The starting design is a 116-residue nanobody, modelled against a nitrate reductase from Hyphomicrobiales, possibly just one domain of the enzyme. All structures and effects on binding described here come from computation, and none has been observed experimentally.

Target sequence: MTAFINPLKPRSRGIPQKIAEIKGWVRTAFALEEGVAISLSELTCRDEGCPDVETVIGLLREGHPIEVHRLHMPLTEVSEADVRKLAAGS

Starting nanobody: EVQLQASGGGLVQAGGSLRLSCAASRSLEDFIPMGWYRQAPGKQRELVASIFINGDPLYPDSVKGRFAISRDNAENTVYLQMNSLKPEDTAVYYCNTIDLRDRNFWGQGTQVTVSS

Structure prediction before any mutation:
Amino acid sequence: MTAFINPLKPRSRGIPQKIAEIKGWVRTAFALEEGVAISLSELTCRDEGCPDVETVIGLLREGHPIEVHRLHMPLTEVSEADVRKLAAGS
Amino acid sequence: EVQLQASGGGLVQAGGSLRLSCAASRSLEDFIPMGWYRQAPGKQRELVASIFINGDPLYPDSVKGRFAISRDNAENTVYLQMNSLKPEDTAVYYCNTIDLRDRNFWGQGTQVTVSS
């Protein structure tokens, strides 16, 4: 094993690729410039009446307030259509 | 009902540092992002730093590398460490959050003045 393989790096199992896919869909659907930072997280809602699991999308665009968008589904279930619908309804 | 108390502003020479605090009246796990905005005279309010519920910090390029946002869940407090301060960082700084029901809350401002 060569030193360029970092044993402390989390093993890739498709979640990082899924995150990259969703960020790409978000960038296109929200018409984001290259410099816009995107945060993706899963959130368990604790309020009564909230979905149990949400994907939370945070957008930082210079000169704009922070944007927060939610999908009622885990990250692994997010599709391009879901992201397009979210952008159209926001 | 959420109350945010911002503090830690003051007068500092260019190149100096300040640490702002934003104490919340509720647990920080109730807030999706917490962040800092600033407004200089004659300018629009602008985002300076945000920290999301998962711990991700986000910064605009204008402060990246100089400012660091962090939180202390035990004290319900979010901090903004501001280093290498410049006169153009002079502004009133406000903390803000969005809760789990998408409601916005703002603290009162704290003045930061950076002299040359």
């Amino acid at each position: 094993m060569t030193a360029f393989i970092n044993p402390l790096k989390p093993r890739s199992r498709g979640i990082p690729q899924k995150i990259a896919e969703i960020k790409g869909w978000v960038r296109t659907a929200f018409a984001l410039e290259e410099g816009v930072a995107i945060s993706l997280s899963e959130l368990t809602c604790r309020d009564e009446g909230c979905p149990d699991v949400e994907t939370v999308i945070g957008l930082l665009r210079e000169g704009h307030p922070i944007e927060v968008h939610r999908l009622h589904m885990p990250l692994t279930e997010v599709s391009e259509a879901d992201v397009r619908k979210l952008a159209a309804g926001s | 009902e959420v109350q945010l108390q911002a503090s830690g502003g003051g007068l500092v020479q260019a190149g100096g540092s300040l640490r702002l605090s934003c104490a919340a009246s509720r647990s920080l796990e109730d807030f999706i992002p917490m962040g800092w905005y600033r407004q200089a005279p004659g300018k629009q309010r602008e985002l300076v730093a945000s920290i999301f519920i998962n711990g991700d910090p986000l910064y605009p390029d204008s402060v990246k590398g100089r400012f660091a946002i962090s939180r202390d869940n035990a004290e319900n407090t979010v901090y903004l460490q501001m280093n290498s301060l410049k006169p153009e960082d002079t502004a009133v700084y406000y903390c803000n959050t969005i809760d789990l029901r998408d409601r916005n809350f703002w603290g009162q401002g704290t003045q930061v003045t950076v002299s040359s």

Residues are numbered sequentially along each chain, without an antibody numbering scheme. The nanobody lies across the target's strands and neighbouring loops. Its CDR2 covers the area around target S39, L43 and L60, while CDR1 touches target V68 and R46. CDR3 reaches target L43, D47 and R70, and framework residues Y37 and L47 meet the target loop around I66. Each step makes one substitution in the working design, the best so far, and is compared with it.

## Step 1: N54R

What does N54R, a long, positive side chain in CDR2, do? It is predicted to impair binding and is not kept. Binder N54 hydrogen-bonds to the backbone of target L40 and rests against S41. With arginine, the complex cannot be modelled reliably. A short amide probably suits the distance to this strand better.

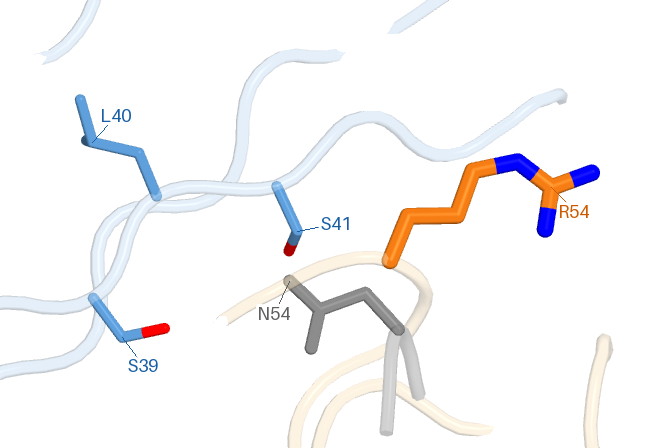
N54R beside target S39, L40 and S41, with the old side chain gray, the new one orange and target residues blue, as in all the close-ups. These views use one predicted model apiece and draw its polar contacts as dashes; a bond that most other predictions lack is treated as absent in the text.

## Step 2: D102F

How does D102F, from acid to aromatic in CDR3, fare? Predicted binding is greatly improved, and F102 enters the working design. Binder D102 forms a salt bridge with target R70, whereas phenylalanine lies along V68, H69 and R70. Burying a broad ring against this strand is apparently worth more than an ion pair that competes with water. Binder F52 also trades its contact with target I66 for L40, S41 and I57.

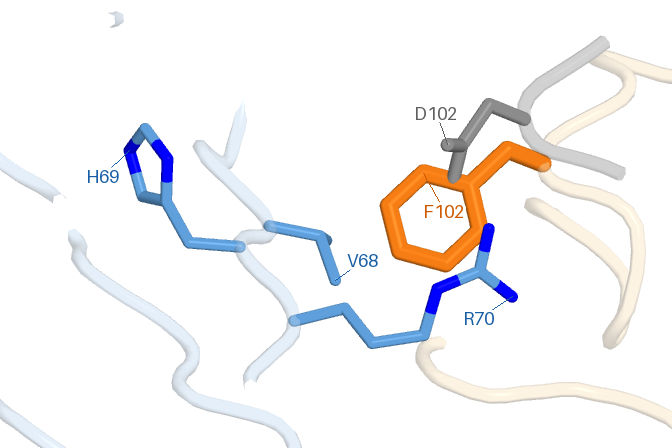
D102F with target V68, H69 and R70.

## Step 3: Y59Q

Does Y59Q in CDR2 make a difference? Predicted binding is essentially unchanged, so Y59 stays. Both tyrosine and glutamine only graze target L60, which suggests that the ring contributes little to the interface. Nearby contacts reshuffle to no net effect, with binder L58 moving from target L60 to G58 and I66.

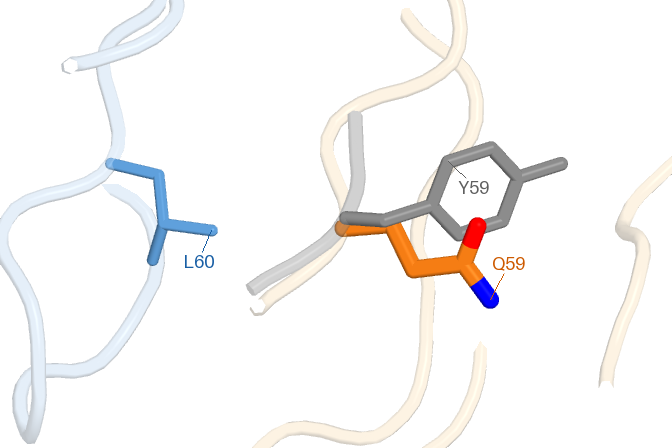
Y59Q near target L60.

## Step 4: I53Y

What follows from I53Y, a larger side chain in CDR2? The substitution is predicted to destabilize the complex severely and is dropped. Binder I53 makes a nonpolar contact with target L43. The tyrosine variant has no dependable placement, so the cause is uncertain, but a long, rigid ring may not fit where the compact isoleucine does.

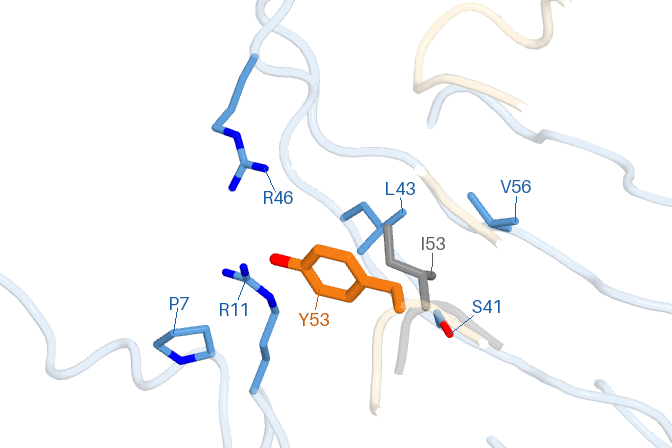
I53Y among target P7, R11, S41, L43, R46 and V56.

## Step 5: D56E

What happens when D56E lengthens a CDR2 acid by one carbon? Predicted binding is sharply reduced, and D56 remains. Aspartate touches and hydrogen-bonds to target S39. Glutamate does both and adds a salt bridge with target K23, but binder F52 loses target L40, S41 and V56. The extra length may shift the loop, costing more in packing than the ion pair returns.

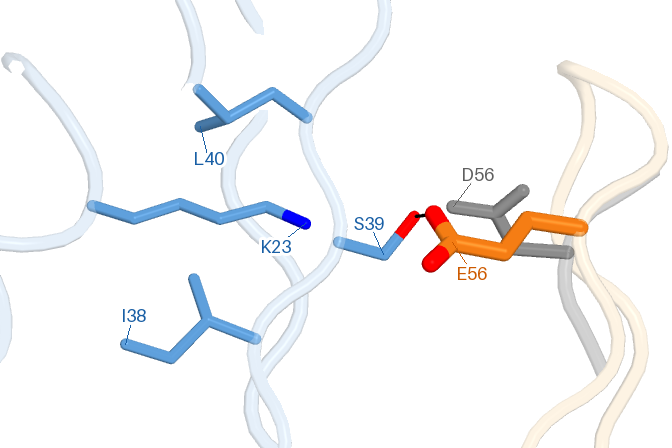
D56E with target K23, I38, S39 and L40.

## Step 6: F102E

How does the complex respond to F102E, which returns an acid to this CDR3 position? The change is predicted to impair binding heavily, so F102 is retained. The ring's contacts with target V68, H69 and R70 give way to an uncertain binding mode. Although glutamate could in principle pair with R70, both acids tried here fall well short of phenylalanine, pointing to a preference for nonpolar surface.

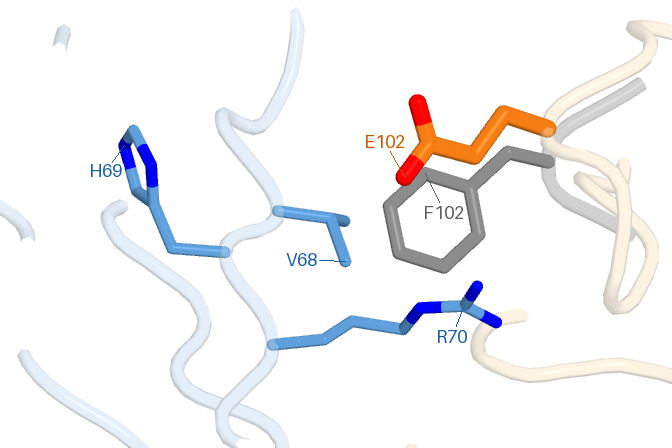
F102E alongside target V68, H69 and R70.

## Step 7: D56Y

What about D56Y, an aromatic residue in place of the CDR2 acid? It is predicted to destabilize the complex greatly and is set aside. Binder D56 hydrogen-bonds to target S39, while the tyrosine variant yields no trustworthy arrangement. Tyrosine can form hydrogen bonds too, but its hydroxyl lies much farther from the backbone and probably overshoots the serine.

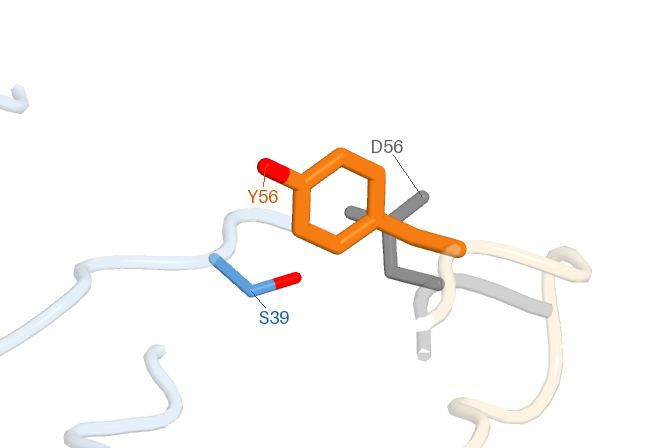
D56Y next to target S39.

## Step 8: P33R

What is the effect of P33R in CDR1? Predicted binding is much reduced, and the proline stays. Binder P33 nestles against target I66 and V68, whereas the arginine variant cannot be placed with confidence. A bulky, charged group is likely a poor match for these nonpolar residues, and removing proline may also loosen the loop.

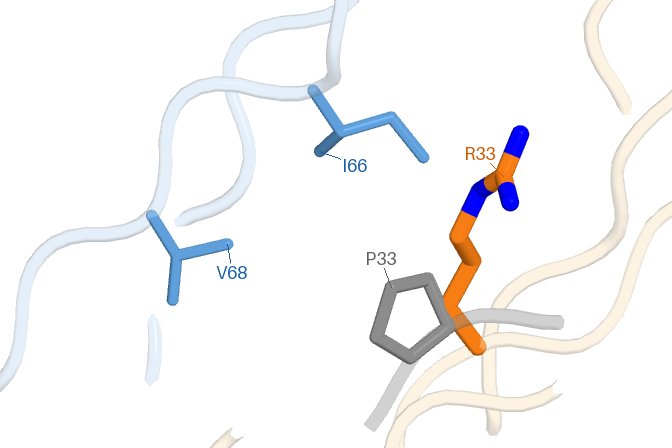
P33R with target I66 and V68.

## Step 9: F52L

Where does F52L, from aromatic to aliphatic in CDR2, lead? It is predicted to impair binding severely and is not adopted. Binder F52 spans neighbouring target strands, covering S39 to S41 and V56 to G58. With leucine, the docking becomes unreliable. Hydrophobicity alone seems insufficient here: a flat ring can lie over the hollow at a glycine in a way that a smaller, branched side chain may not.

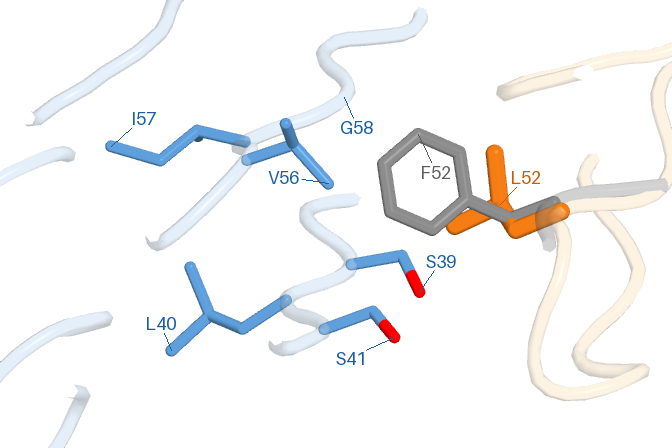
F52L, with the variant overlaid on the earlier design's pose, beside target S39, L40, S41, V56, I57 and G58.

## Step 10: L100I

Does L100I, which only moves a branch point in a CDR3 side chain, matter? It is predicted to improve binding, and I100 joins F102 in the working design. Binder L100 touches target R46 and makes a backbone hydrogen bond to R70. Isoleucine keeps R46, gives up that bond and reaches target L43. Meanwhile, binder I53 leaves L43 and binder R101 loses its salt bridge with target D47. A better nonpolar fit at L43 may outweigh these losses, though the contacts alone do not settle it.

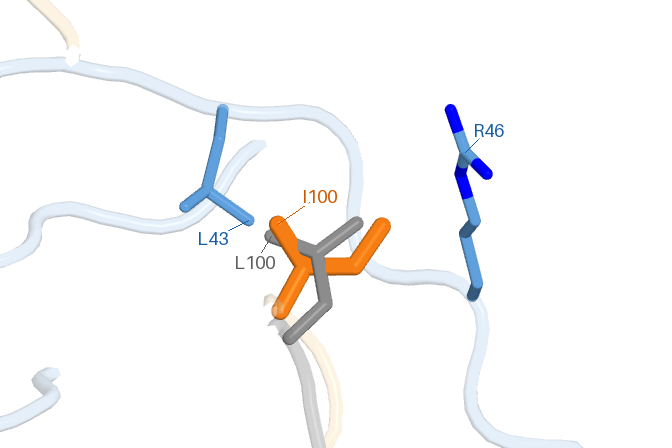
L100I with target L43 and R46.

## Step 11: D56N

What comes of D56N, which keeps the size of this CDR2 residue but removes its charge? Predicted binding is greatly reduced, so aspartate stays. Its hydrogen bond to target S39 cannot be confirmed for asparagine, because the variant has no reliable pose. Together with the glutamate and tyrosine results, this suggests that the site needs both short reach and a carboxylate.

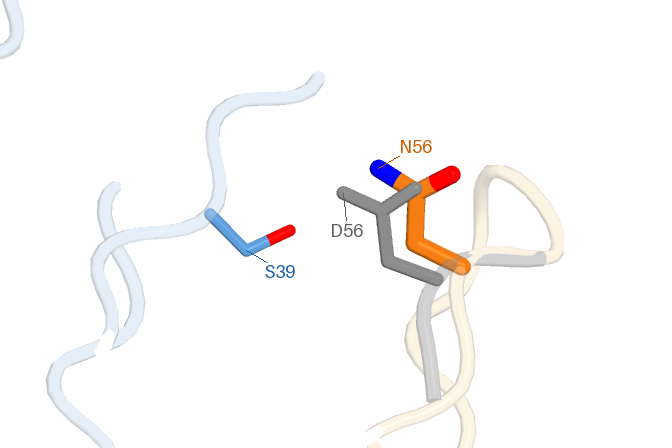
D56N beside target S39.

## Step 12: N54H

How does N54H, a polar ring in CDR2, perform? The substitution is predicted to destabilize the complex strongly and is discarded. Binder N54 hydrogen-bonds to the backbone of target L40, but histidine leaves the interface poorly defined. Like arginine, it can donate a hydrogen bond, so the size and geometry of asparagine are probably what count.

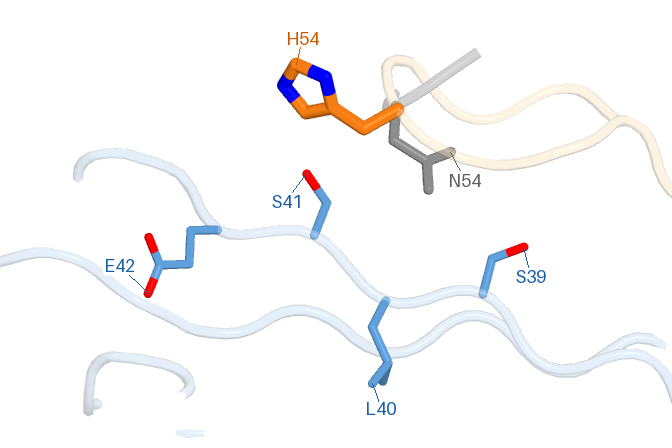
N54H, with the variant superimposed on the earlier design's pose, near target S39, L40, S41 and E42.

## Step 13: I98L

What does I98L, a swap of isomers in CDR3, bring? Predicted binding is reduced, and I98 is kept. Both side chains touch target V68, but the surroundings change. Binder S50 and F52 gain target I66, and binder L47 trades target L60 for H64. Binder F52 also loses target S41, and framework Y37 loses its hydrogen bond to the I66 backbone. Leucine's shape may alter how the nanobody is seated.

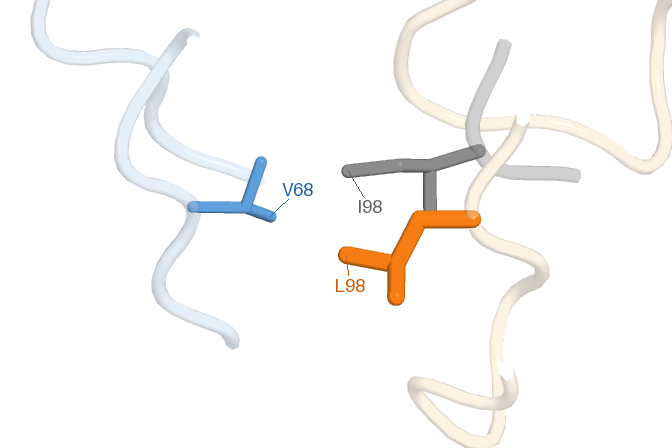
I98L against target V68.

## Step 14: I98A

And if I98A shortens the same side chain to a methyl group? This is predicted to impair binding greatly, so isoleucine remains. It leans on target V68, while the alanine variant settles into no convincing position. Alanine probably leaves a gap that leucine at least partly fills.

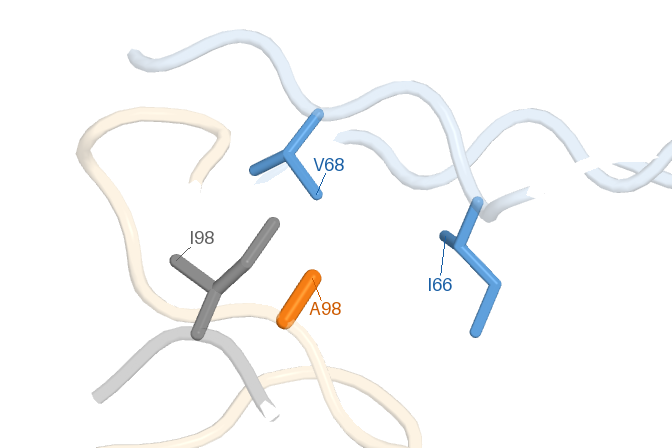
I98A near target I66 and V68.

## Step 15: L58Y

What results from L58Y, from aliphatic to aromatic in CDR2? It is predicted to stabilize the complex substantially, and Y58 is carried forward with I100 and F102. Binder L58 touches only target L60. Tyrosine keeps that contact, extends to target A37 and R61, and hydrogen-bonds to the backbone of E62. Its ring and hydroxyl appear well suited to a spot where nonpolar strand residues meet an accessible loop backbone. Binder Y37 and S50 also gain side-chain contact with target I66, while binder I32 leaves target V68 and binder L47 leaves L60.

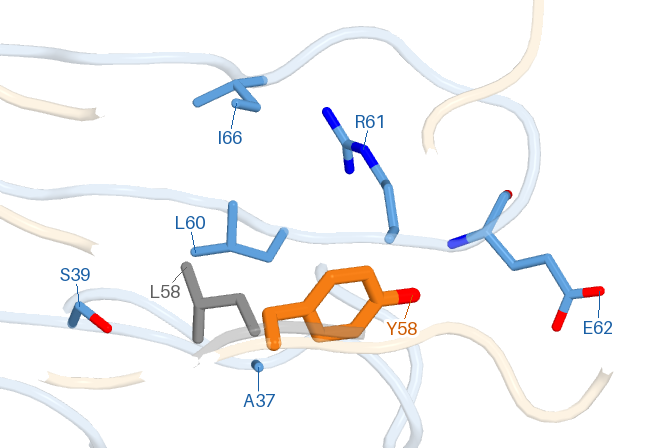
L58Y among target A37, S39, L60, R61, E62 and I66.

## Step 16: S50H

How does S50H, which enlarges a small CDR2 residue, turn out? Predicted binding is markedly reduced, and serine is retained. Binder S50 touches target I66, and histidine reaches both I66 and L60. However, binder Y37 and L47 no longer press against I66, and binder Y58 loses target R61. Although binder I32 and F52 pick up contacts, the ring seems to crowd out its established neighbours.

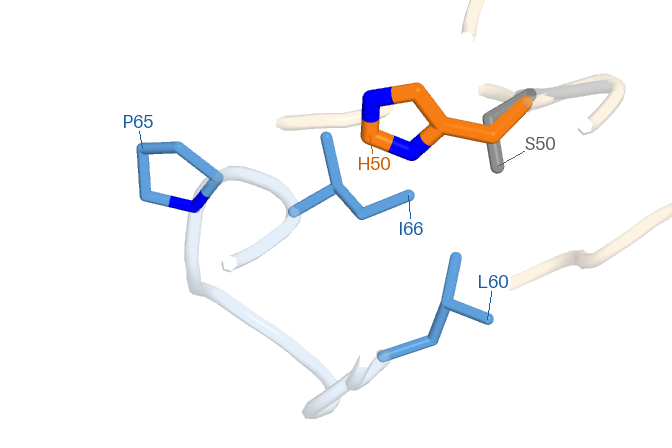
S50H, with the old binder overlaid on the new pose, beside target L60, P65 and I66.

## Step 17: D30L

What changes with D30L, from acidic to nonpolar in CDR1? Predicted binding is about the same, so the working design keeps D30. Aspartate forms a salt bridge with target R46, whereas leucine makes no lasting contact with the target. The ion pair seems dispensable, perhaps because binder E29 also pairs with R46.

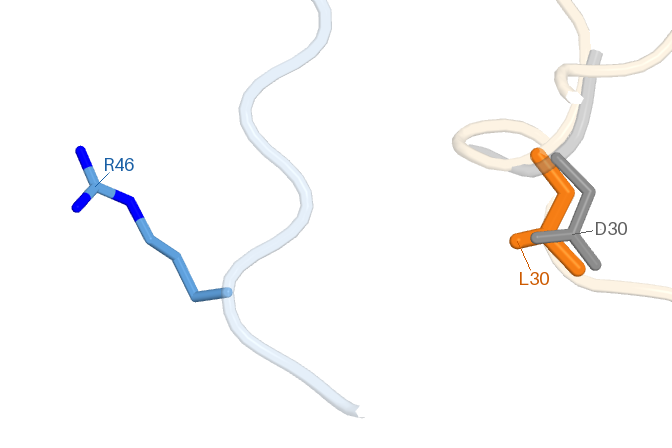
D30L near target R46.

## Step 18: I98L

What does I98L do now that Y58 is present? It is again predicted to impair binding and is left out. Leucine still meets target V68, and binder I32 regains that residue, but binder F102 loses target H69. The disturbed contacts differ from those in step 13, yet both results suggest that isoleucine's shape better supports the surrounding interface.

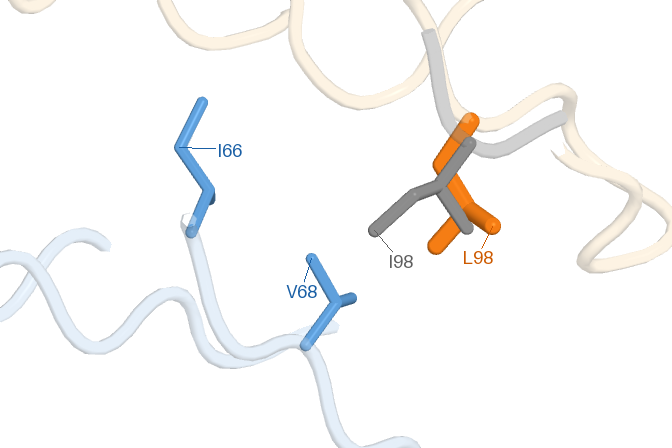
I98L with target I66 and V68.

## Step 19: S50D

How does S50D, a short acid in CDR2, fare? It is predicted to destabilize the complex severely, and S50 stays. Serine sits against target I66, while the aspartate variant gives no credible pose. Burying a charge beside isoleucine is probably costly. Taken with histidine, the result suggests a tight space suited to a small, neutral residue.

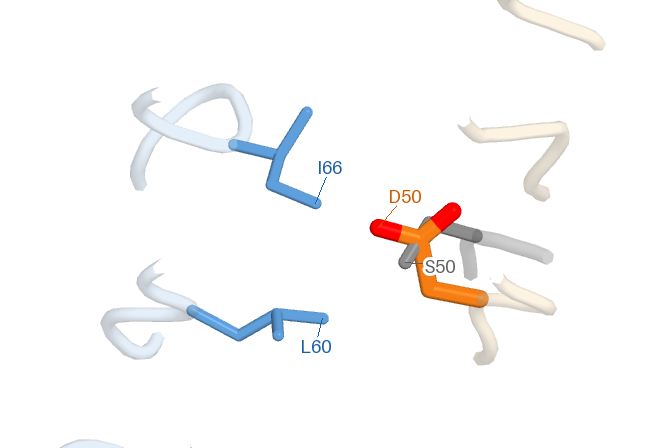
S50D near target L60 and I66.

## The final design and what the target favors

The best design overall carries L58Y+L100I+D102F. Its predicted binding is greatly improved over the start, and its interface is modelled with confidence.

Final nanobody: EVQLQASGGGLVQAGGSLRLSCAASRSLEDFIPMGWYRQAPGKQRELVASIFINGDPYYPDSVKGRFAISRDNAENTVYLQMNSLKPEDTAVYYCNTIDIRFRNFWGQGTQVTVSS

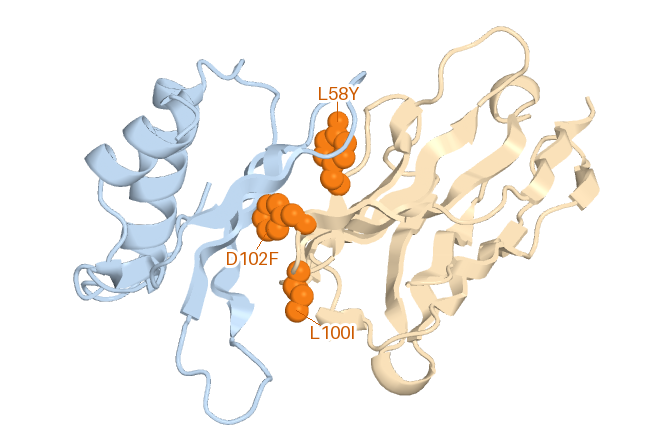
The whole final complex, with the target pale blue, the binder pale orange and the side chains that differ from the start shown as orange spheres.

The predictions favor aromatic side chains spread over the target's strands: binder F52 over S39 to S41 and V56 to G58, binder F102 along V68 to R70, and binder Y58 on A37 and L60, with its hydroxyl reaching the E62 backbone. Around these rings they favor compact nonpolar residues, namely binder P33 against target I66 and V68, binder I98 against V68, and binder I100 against L43. Isoleucine is preferred to leucine at both 98 and 100, and to tyrosine at 53.

The favored polar residues are short and closely fitted: binder N54 for the target's L40 backbone, binder D56 for target S39, and a small, neutral S50 beside target I66. Binder positions 30 and 59 tolerate the substitutions tried.

The predictions argue against extra bulk at 50, 53, 54 and 56, smaller side chains at 52 and 98, charge at 33, 50 and 102, and loss of the carboxylate at 56. They also argue against pursuing salt bridges at the expense of close packing, which appears to matter more on this surface.